Interviewer: The target is a DUF4237 domain-containing protein from Nakamurella antarctica.

Target sequence: MFMFRKTKTSSSQFDRLGEDTGRFFYPKGEQLRMRSLPPDAASRPYRTYESTDAPLPEGYSLAQSVIAPWFAQPGGGTQFMVIGPEGYEAQILDLIDAGYLRHV

Starting antibody Fv, numbered sequentially along each chain: VH: QVQLVESGGGVVQPGRSLRLSCAASGFDLEYHRMHWVRQAPGKGLEWVAVIFRSGRTKYYTDSVKGRFTISRDNSKNTLYLQMNTLRAEDTAVYYCARDEILDSGSSYFALVVWGKGTTVTVSS VL: DIQMTQSPSSLSASVGDRVTITCRASQSVSSRLNWYQQKPGKAPKLLIYAASSLQSGVPSRFSGSGSGTDFTLTISSLQPEDFATYYCQQAYGNRYTFGGGTKVEIK

Co-folded model of the target and the binder:
Amino acid sequence: MFMFRKTKTSSSQFDRLGEDTGRFFYPKGEQLRMRSLPPDAASRPYRTYESTDAPLPEGYSLAQSVIAPWFAQPGGGTQFMVIGPEGYEAQILDLIDAGYLRHV
Amino acid sequence: QVQLVESGGGVVQPGRSLRLSCAASGFDLEYHRMHWVRQAPGKGLEWVAVIFRSGRTKYYTDSVKGRFTISRDNSKNTLYLQMNTLRAEDTAVYYCARDEILDSGSSYFALVVWGKGTTVTVSS
Amino acid sequence: DIQMTQSPSSLSASVGDRVTITCRASQSVSSRLNWYQQKPGKAPKLLIYAASSLQSGVPSRFSGSGSGTDFTLTISSLQPEDFATYYCQQAYGNRYTFGGGTKVEIK
């Protein structure tokens, strides 16, 4: 299920299992089972982020949704997805380069 | 030693094209977002463009949008500015600059490493 | 774009004077405001970042203050080597802008 919201998130801290070249990140500490991640996710690097007072980069937005069940996991967690300008594959790295997110 | 060296400037007629290069040494370009800044003779600094580490996210000052293209080739450790449809008002010294995060708390950016500049003169 | 209005455009002062340069943004830039010094024929050099943080190697007579829209660069005791043009620059968004510059001449 996908619920779209084009506003600055209210959460200040986030995490993910994976590199900054991905598009999805989560409220920090959200249970892994609620994320419906594939079986190999546990072997990925753990990354943590914090939002800043910088704006989202021009042409970028965040989508927020409730995670569907997948990979024999219950889902039900919140995910954020980076959305960039039309025709671009947006990455968390772009939010870091904008100063919107920083590693913690 | 960290260094940026611009090249490719020259004298050209209006409507022509030039490509500027910025060679980086002493660091890997791929880990930094990069900028072009220009300065017309006797005038102030004008920010021109930025390219993010992804190489796809780019922003331009309005006066050059649609005419200039910033790009990077990380394998050659080089930043580029393709300047098409040049106008007299594009006459300037062009600097490349490395953006840096100078604070752990809020990701404060500043232009710390600058090249020496390359001169572009657009005249008939 | 966020416009940066810098004043004065030039000033003349004696060695030892306290010099103040102001910069106003057309909208809030939080504390994401930098100051640069440029001497003739040279590339700009960063002095102050994040409105008030002194860059490494910059003399302590330089200081910055402000947040939001109104910012100040101060030279507490002007030295002969401070003859230069000074620029503010906002780093709030993805498109930077510079102030028009302030030329400081030593009398």

Designer: Every structure and effect here comes from computational prediction, not measurement.

Interviewer: In the first trial, how does light R32K bind compared with the starting design?

Designer: It is predicted to bind more weakly. In CDR-L1, arginine forms a salt bridge with target D53, hydrogen-bonds to T52 and rests against A54. Lysine keeps only the salt bridge, which suggests that this target loop needs arginine's broad guanidinium group as well as its charge. The start remains the working design.

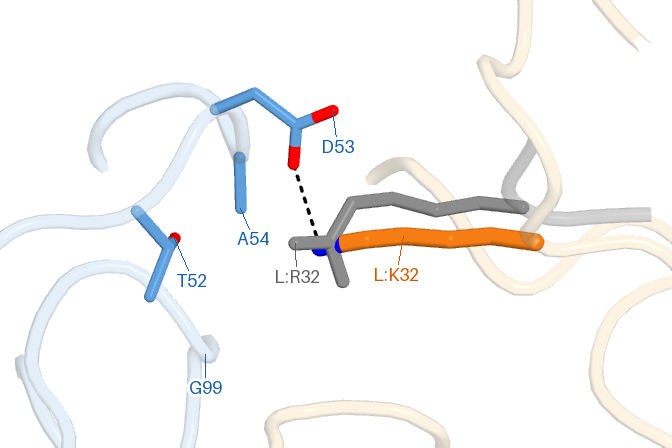
Light R32K beside target T52, D53 and A54, with the old side chain gray, the new one orange and target residues blue. Each close-up shows one of several predicted models, with close polar atoms joined by dashes; only those that persist from model to model count as bonds in the text.

Interviewer: Does heavy R53Y compromise binding relative to the working design?

Designer: Yes, severely, in the prediction. This CDR-H2 arginine lies against L93 and D97 on a target helix, holding D97 through a salt bridge and a backbone hydrogen bond. Tyrosine cannot supply the charge, but the variant's placement is too uncertain to say which contacts survive. Arginine stays.

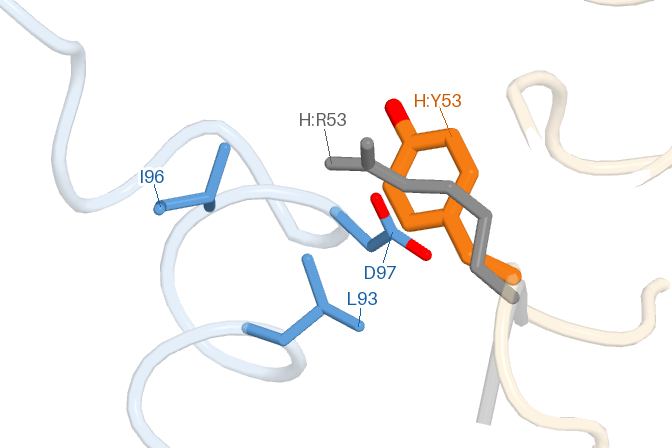
Heavy R53Y, laid onto the earlier design's pose, near target L93, I96 and D97.

Interviewer: Does heavy R33K cost us anything?

Designer: No, it gains predicted binding and joins the working design. In CDR-H1, both arginine and lysine sit against target D97 and hydrogen-bond to its backbone. Elsewhere, heavy R56 loses its hydrogen bond to the backbone of target E89. These contacts don't explain the gain, though the slimmer lysine may fit more easily.

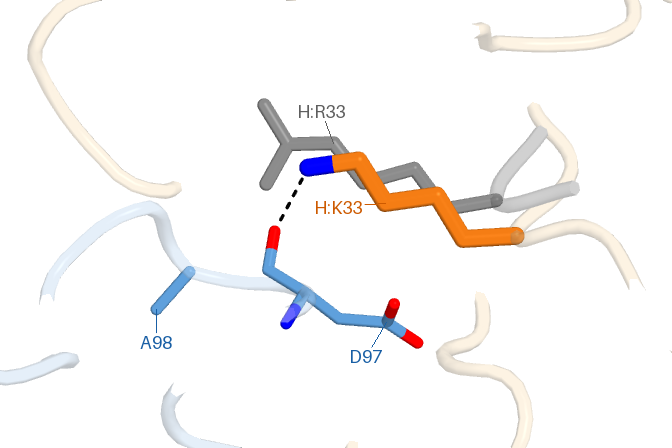
Heavy R33K next to target D97 and A98.

Interviewer: Describe how heavy F52E binds compared with that updated design.

Designer: Far more weakly, according to the prediction, so it is dropped. The CDR-H2 phenylalanine covers target D94, D97 and A98. Glutamate still touches D97 but brings negative charge close to both aspartates. Heavy R56 gains a salt bridge with D94, while heavy T57 loses its hydrogen bond there. Lost ring contact and repulsion probably both contribute.

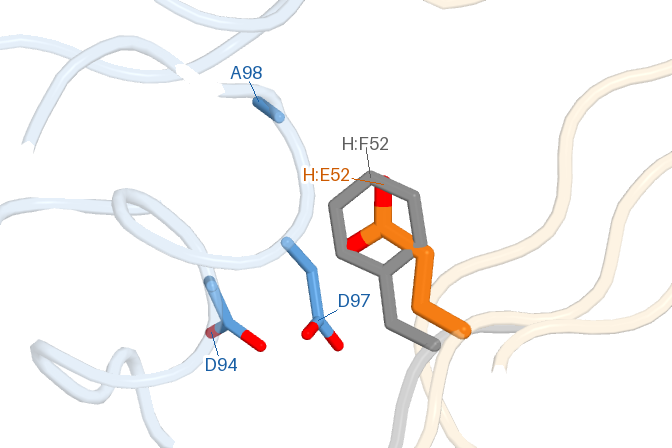
Heavy F52E with target D94, D97 and A98.

Interviewer: Is binding compromised by light S30E?

Designer: Yes, the prediction is weaker. In the working design this CDR-L1 serine only grazes target D53. Glutamate puts a like charge beside that aspartate, and repulsion is the likely penalty. We keep serine.

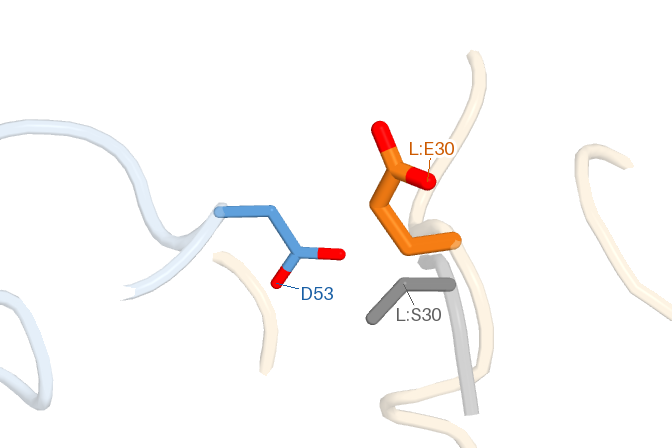
Light S30E beside target D53.

Interviewer: Is there a cost to heavy R53L?

Designer: Yes, a large predicted loss. Leucine preserves the contact with target L93 and D97 and the backbone hydrogen bond, but it cannot form the salt bridge to D97. That points to the charge pair as the reason to retain arginine.

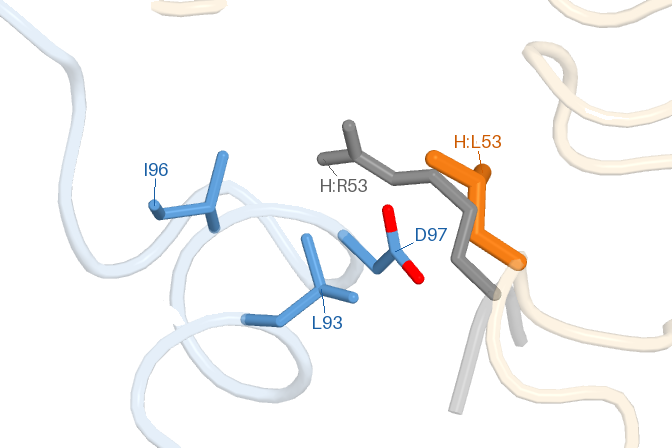
Heavy R53L near target L93, I96 and D97.

Interviewer: How does light N94K compare with the working design?

Designer: It is expected to bind much more weakly. The CDR-L3 asparagine just brushes target P57 and E58. Lysine settles against E58 and forms a salt bridge with it, and heavy Y59 gains contact with target P57. That all looks favorable, so the contacts leave the loss unexplained. Asparagine stays, since a new salt bridge is no guarantee of a better design.

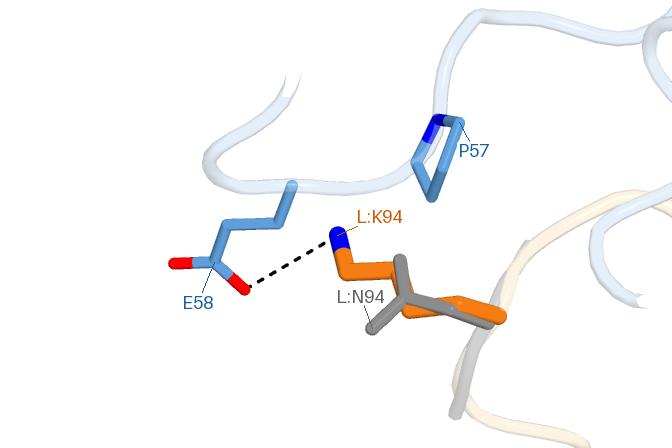
Light N94K with target P57 and E58.

Interviewer: Does heavy F52V compromise binding?

Designer: Yes, the computed loss is large, and the change is discarded. Valine scarcely reaches target D94 and D97 and gives up A98. Heavy T57 again loses its hydrogen bond to D94, although heavy R56 recovers its bond to the target's E89 backbone. Valine adds no charge, so losing the ring's coverage seems damaging in itself.

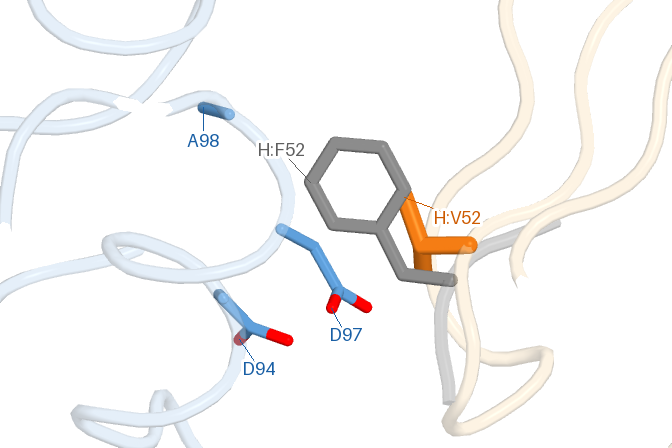
Heavy F52V against target D94, D97 and A98.

Interviewer: Do we lose anything with light R32I?

Designer: Yes, predicted binding falls. Arginine's hold on target T52, D53 and A54 disappears, and isoleucine makes no lasting contact in its place. Heavy T57 also stops resting against target Y60. A branched hydrocarbon presumably offers little to this polar loop, so arginine remains.

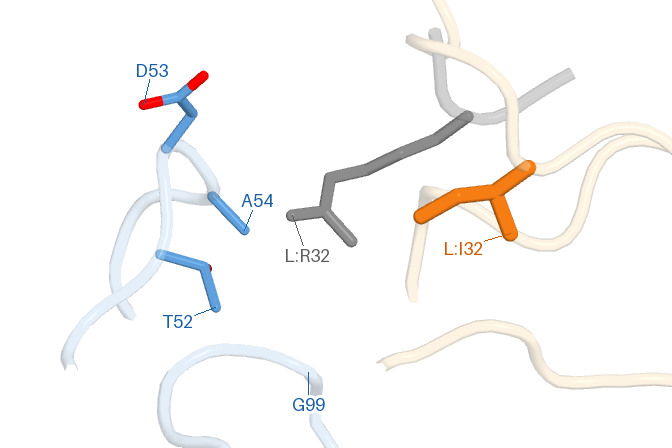
Light R32I near target T52, D53 and A54.

Interviewer: Describe how the heavy R56K variant binds.

Designer: About as well as the working design, by prediction, so we don't adopt it. This CDR-H2 arginine now lies against target Y88, and lysine does the same. The position seems to be supplying surface contact, which either long side chain can provide.

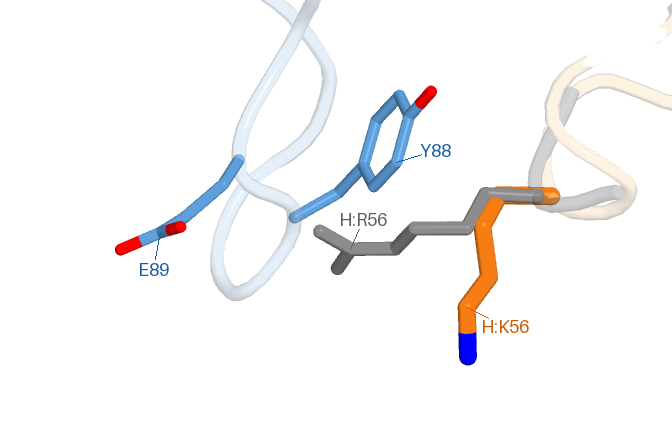
Heavy R56K beside target Y88 and E89.

Interviewer: Does heavy R56Y compromise binding?

Designer: No, it's a predicted improvement, and the working design now carries heavy R33K/R56Y. Tyrosine keeps the contact with target Y88 and extends it to P85, while heavy S54 gains a hydrogen bond to Y88. A flat ring plausibly suits these proline and tyrosine rings better than a flexible, charged side chain does.

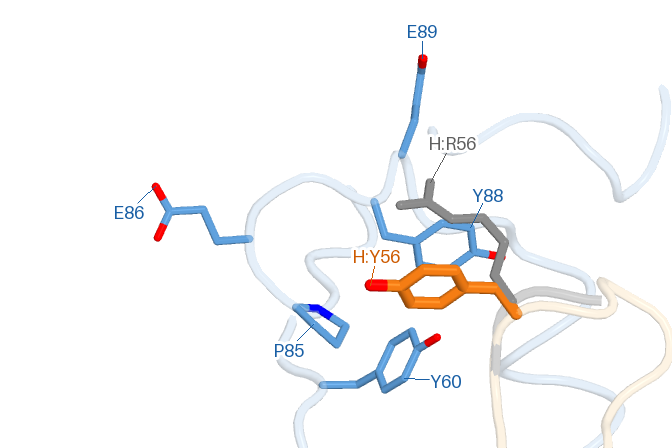
Heavy R56Y among target Y60, P85, E86, Y88 and E89.

Interviewer: Does heavy F52I cost us anything?

Designer: Yes, modelled binding drops, and phenylalanine stays. Isoleucine touches target D94 but misses D97 and A98. The hydrogen bonds from heavy S54 to target Y88 and from heavy T57 to target D94 also go. Every replacement tried here breaks that T57 bond, so the ring may help position its neighbors as well as cover the helix.

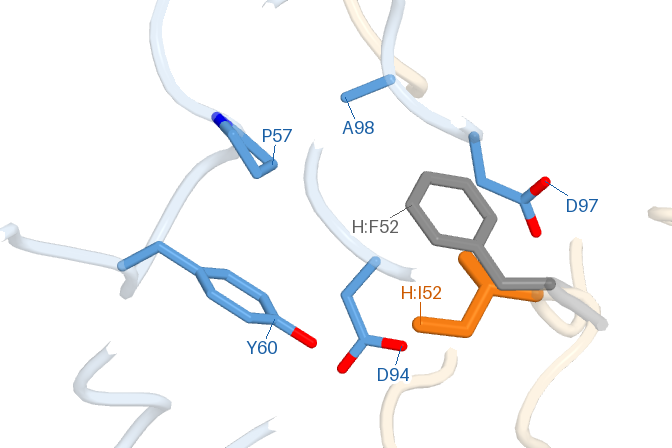
Heavy F52I with target Y60, D94, D97 and A98.

Interviewer: How does light R32E bind relative to the working design?

Designer: More weakly in the prediction, so it is set aside. Glutamate cannot pair with target D53 and finds no stable partner in that loop. Light S30 loses a hydrogen bond to D53 and heavy Y56 loses target P85, while heavy F109 gains contact with target G99. Lysine and isoleucine also fall short, so the missing arginine may matter more than the reversed charge.

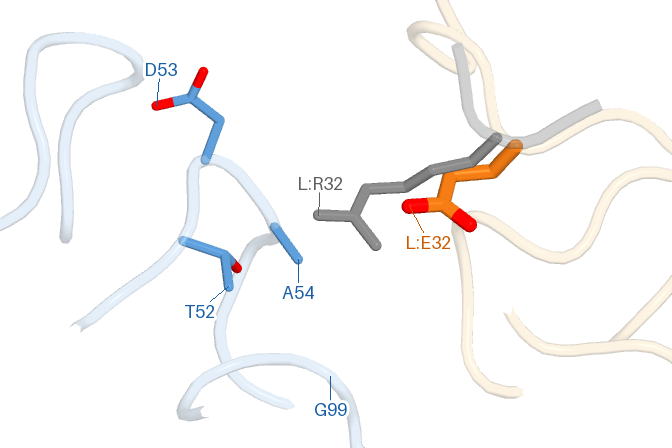
Light R32E near target T52, D53 and A54.

Interviewer: Does heavy R53H compromise binding?

Designer: Yes, greatly, as modelled, and it isn't kept. Like leucine, histidine retains the contact with target L93 and D97 and the backbone hydrogen bond but lacks the salt bridge. Heavy Y56 also loses target P85, and heavy T57 its bond to target D94. Shorter and mostly uncharged at neutral pH, histidine is probably a poor partner for D97.

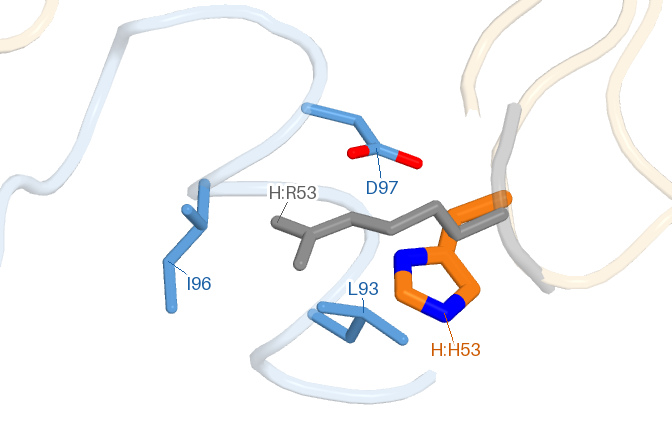
Heavy R53H beside target L93, I96 and D97.

Interviewer: Is there a cost to light R32G?

Designer: Yes, a large one is predicted, so arginine stays. With no side chain, glycine gives up target T52, D53 and A54. Light Y92 picks up contact with A54 and a hydrogen bond to the D53 backbone, and heavy F109 meets target G99, but heavy G105 loses its backbone hydrogen bond to target R102. Extra loop flexibility might explain why glycine fares worse than the other replacements.

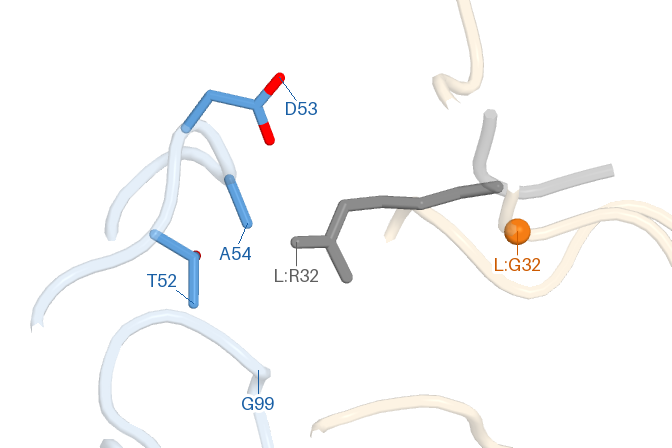
Light R32G with target T52, D53, A54 and G99.

Interviewer: Which design is best overall?

Designer: The one carrying heavy R33K/R56Y. It is predicted to bind far better than the start, and its interface is modelled with confidence.

Its sequence is: VH: QVQLVESGGGVVQPGRSLRLSCAASGFDLEYHKMHWVRQAPGKGLEWVAVIFRSGYTKYYTDSVKGRFTISRDNSKNTLYLQMNTLRAEDTAVYYCARDEILDSGSSYFALVVWGKGTTVTVSS VL: DIQMTQSPSSLSASVGDRVTITCRASQSVSSRLNWYQQKPGKAPKLLIYAASSLQSGVPSRFSGSGSGTDFTLTISSLQPEDFATYYCQQAYGNRYTFGGGTKVEIK

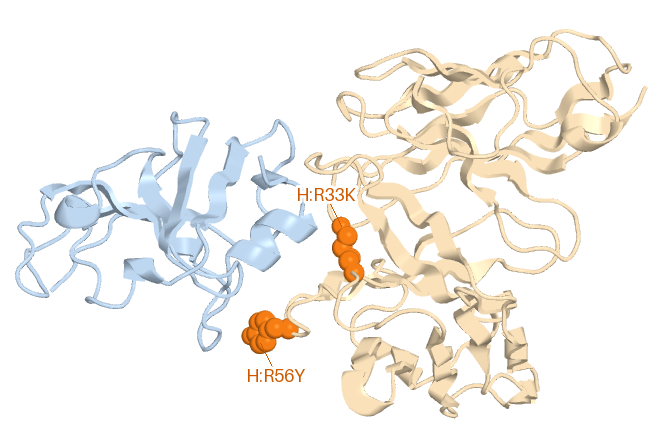
The whole final complex, with the target pale blue, the binder pale orange and the side chains that differ from the start as orange spheres.

Interviewer: What does this target want from a binder?

Designer: At the target's acidic helix, the predictions favor arginine at heavy 53 to pair with D97, phenylalanine at heavy 52 to cover D94, D97 and A98, and lysine at heavy 33 against the D97 backbone. They favor tyrosine at heavy 56 for target P85 and Y88, and arginine at light 32 for target T52, D53 and A54. Small polar residues do better at light 30 and 94 than the charged ones tried. Heavy S54, T57 and Y59 add hydrogen bonds, and CDR-H3 reaches target D97, G99 and R102, but those binder positions are untested.

The predictions argue against negative charge near target D53, D94 or D97, against smaller aliphatic side chains at heavy 52, and against giving up the arginine at heavy 53 or light 32. Positive charge isn't favored everywhere on this acidic surface, though: lysine at light 94 is strongly disfavored, and heavy 56 does better with an uncharged ring.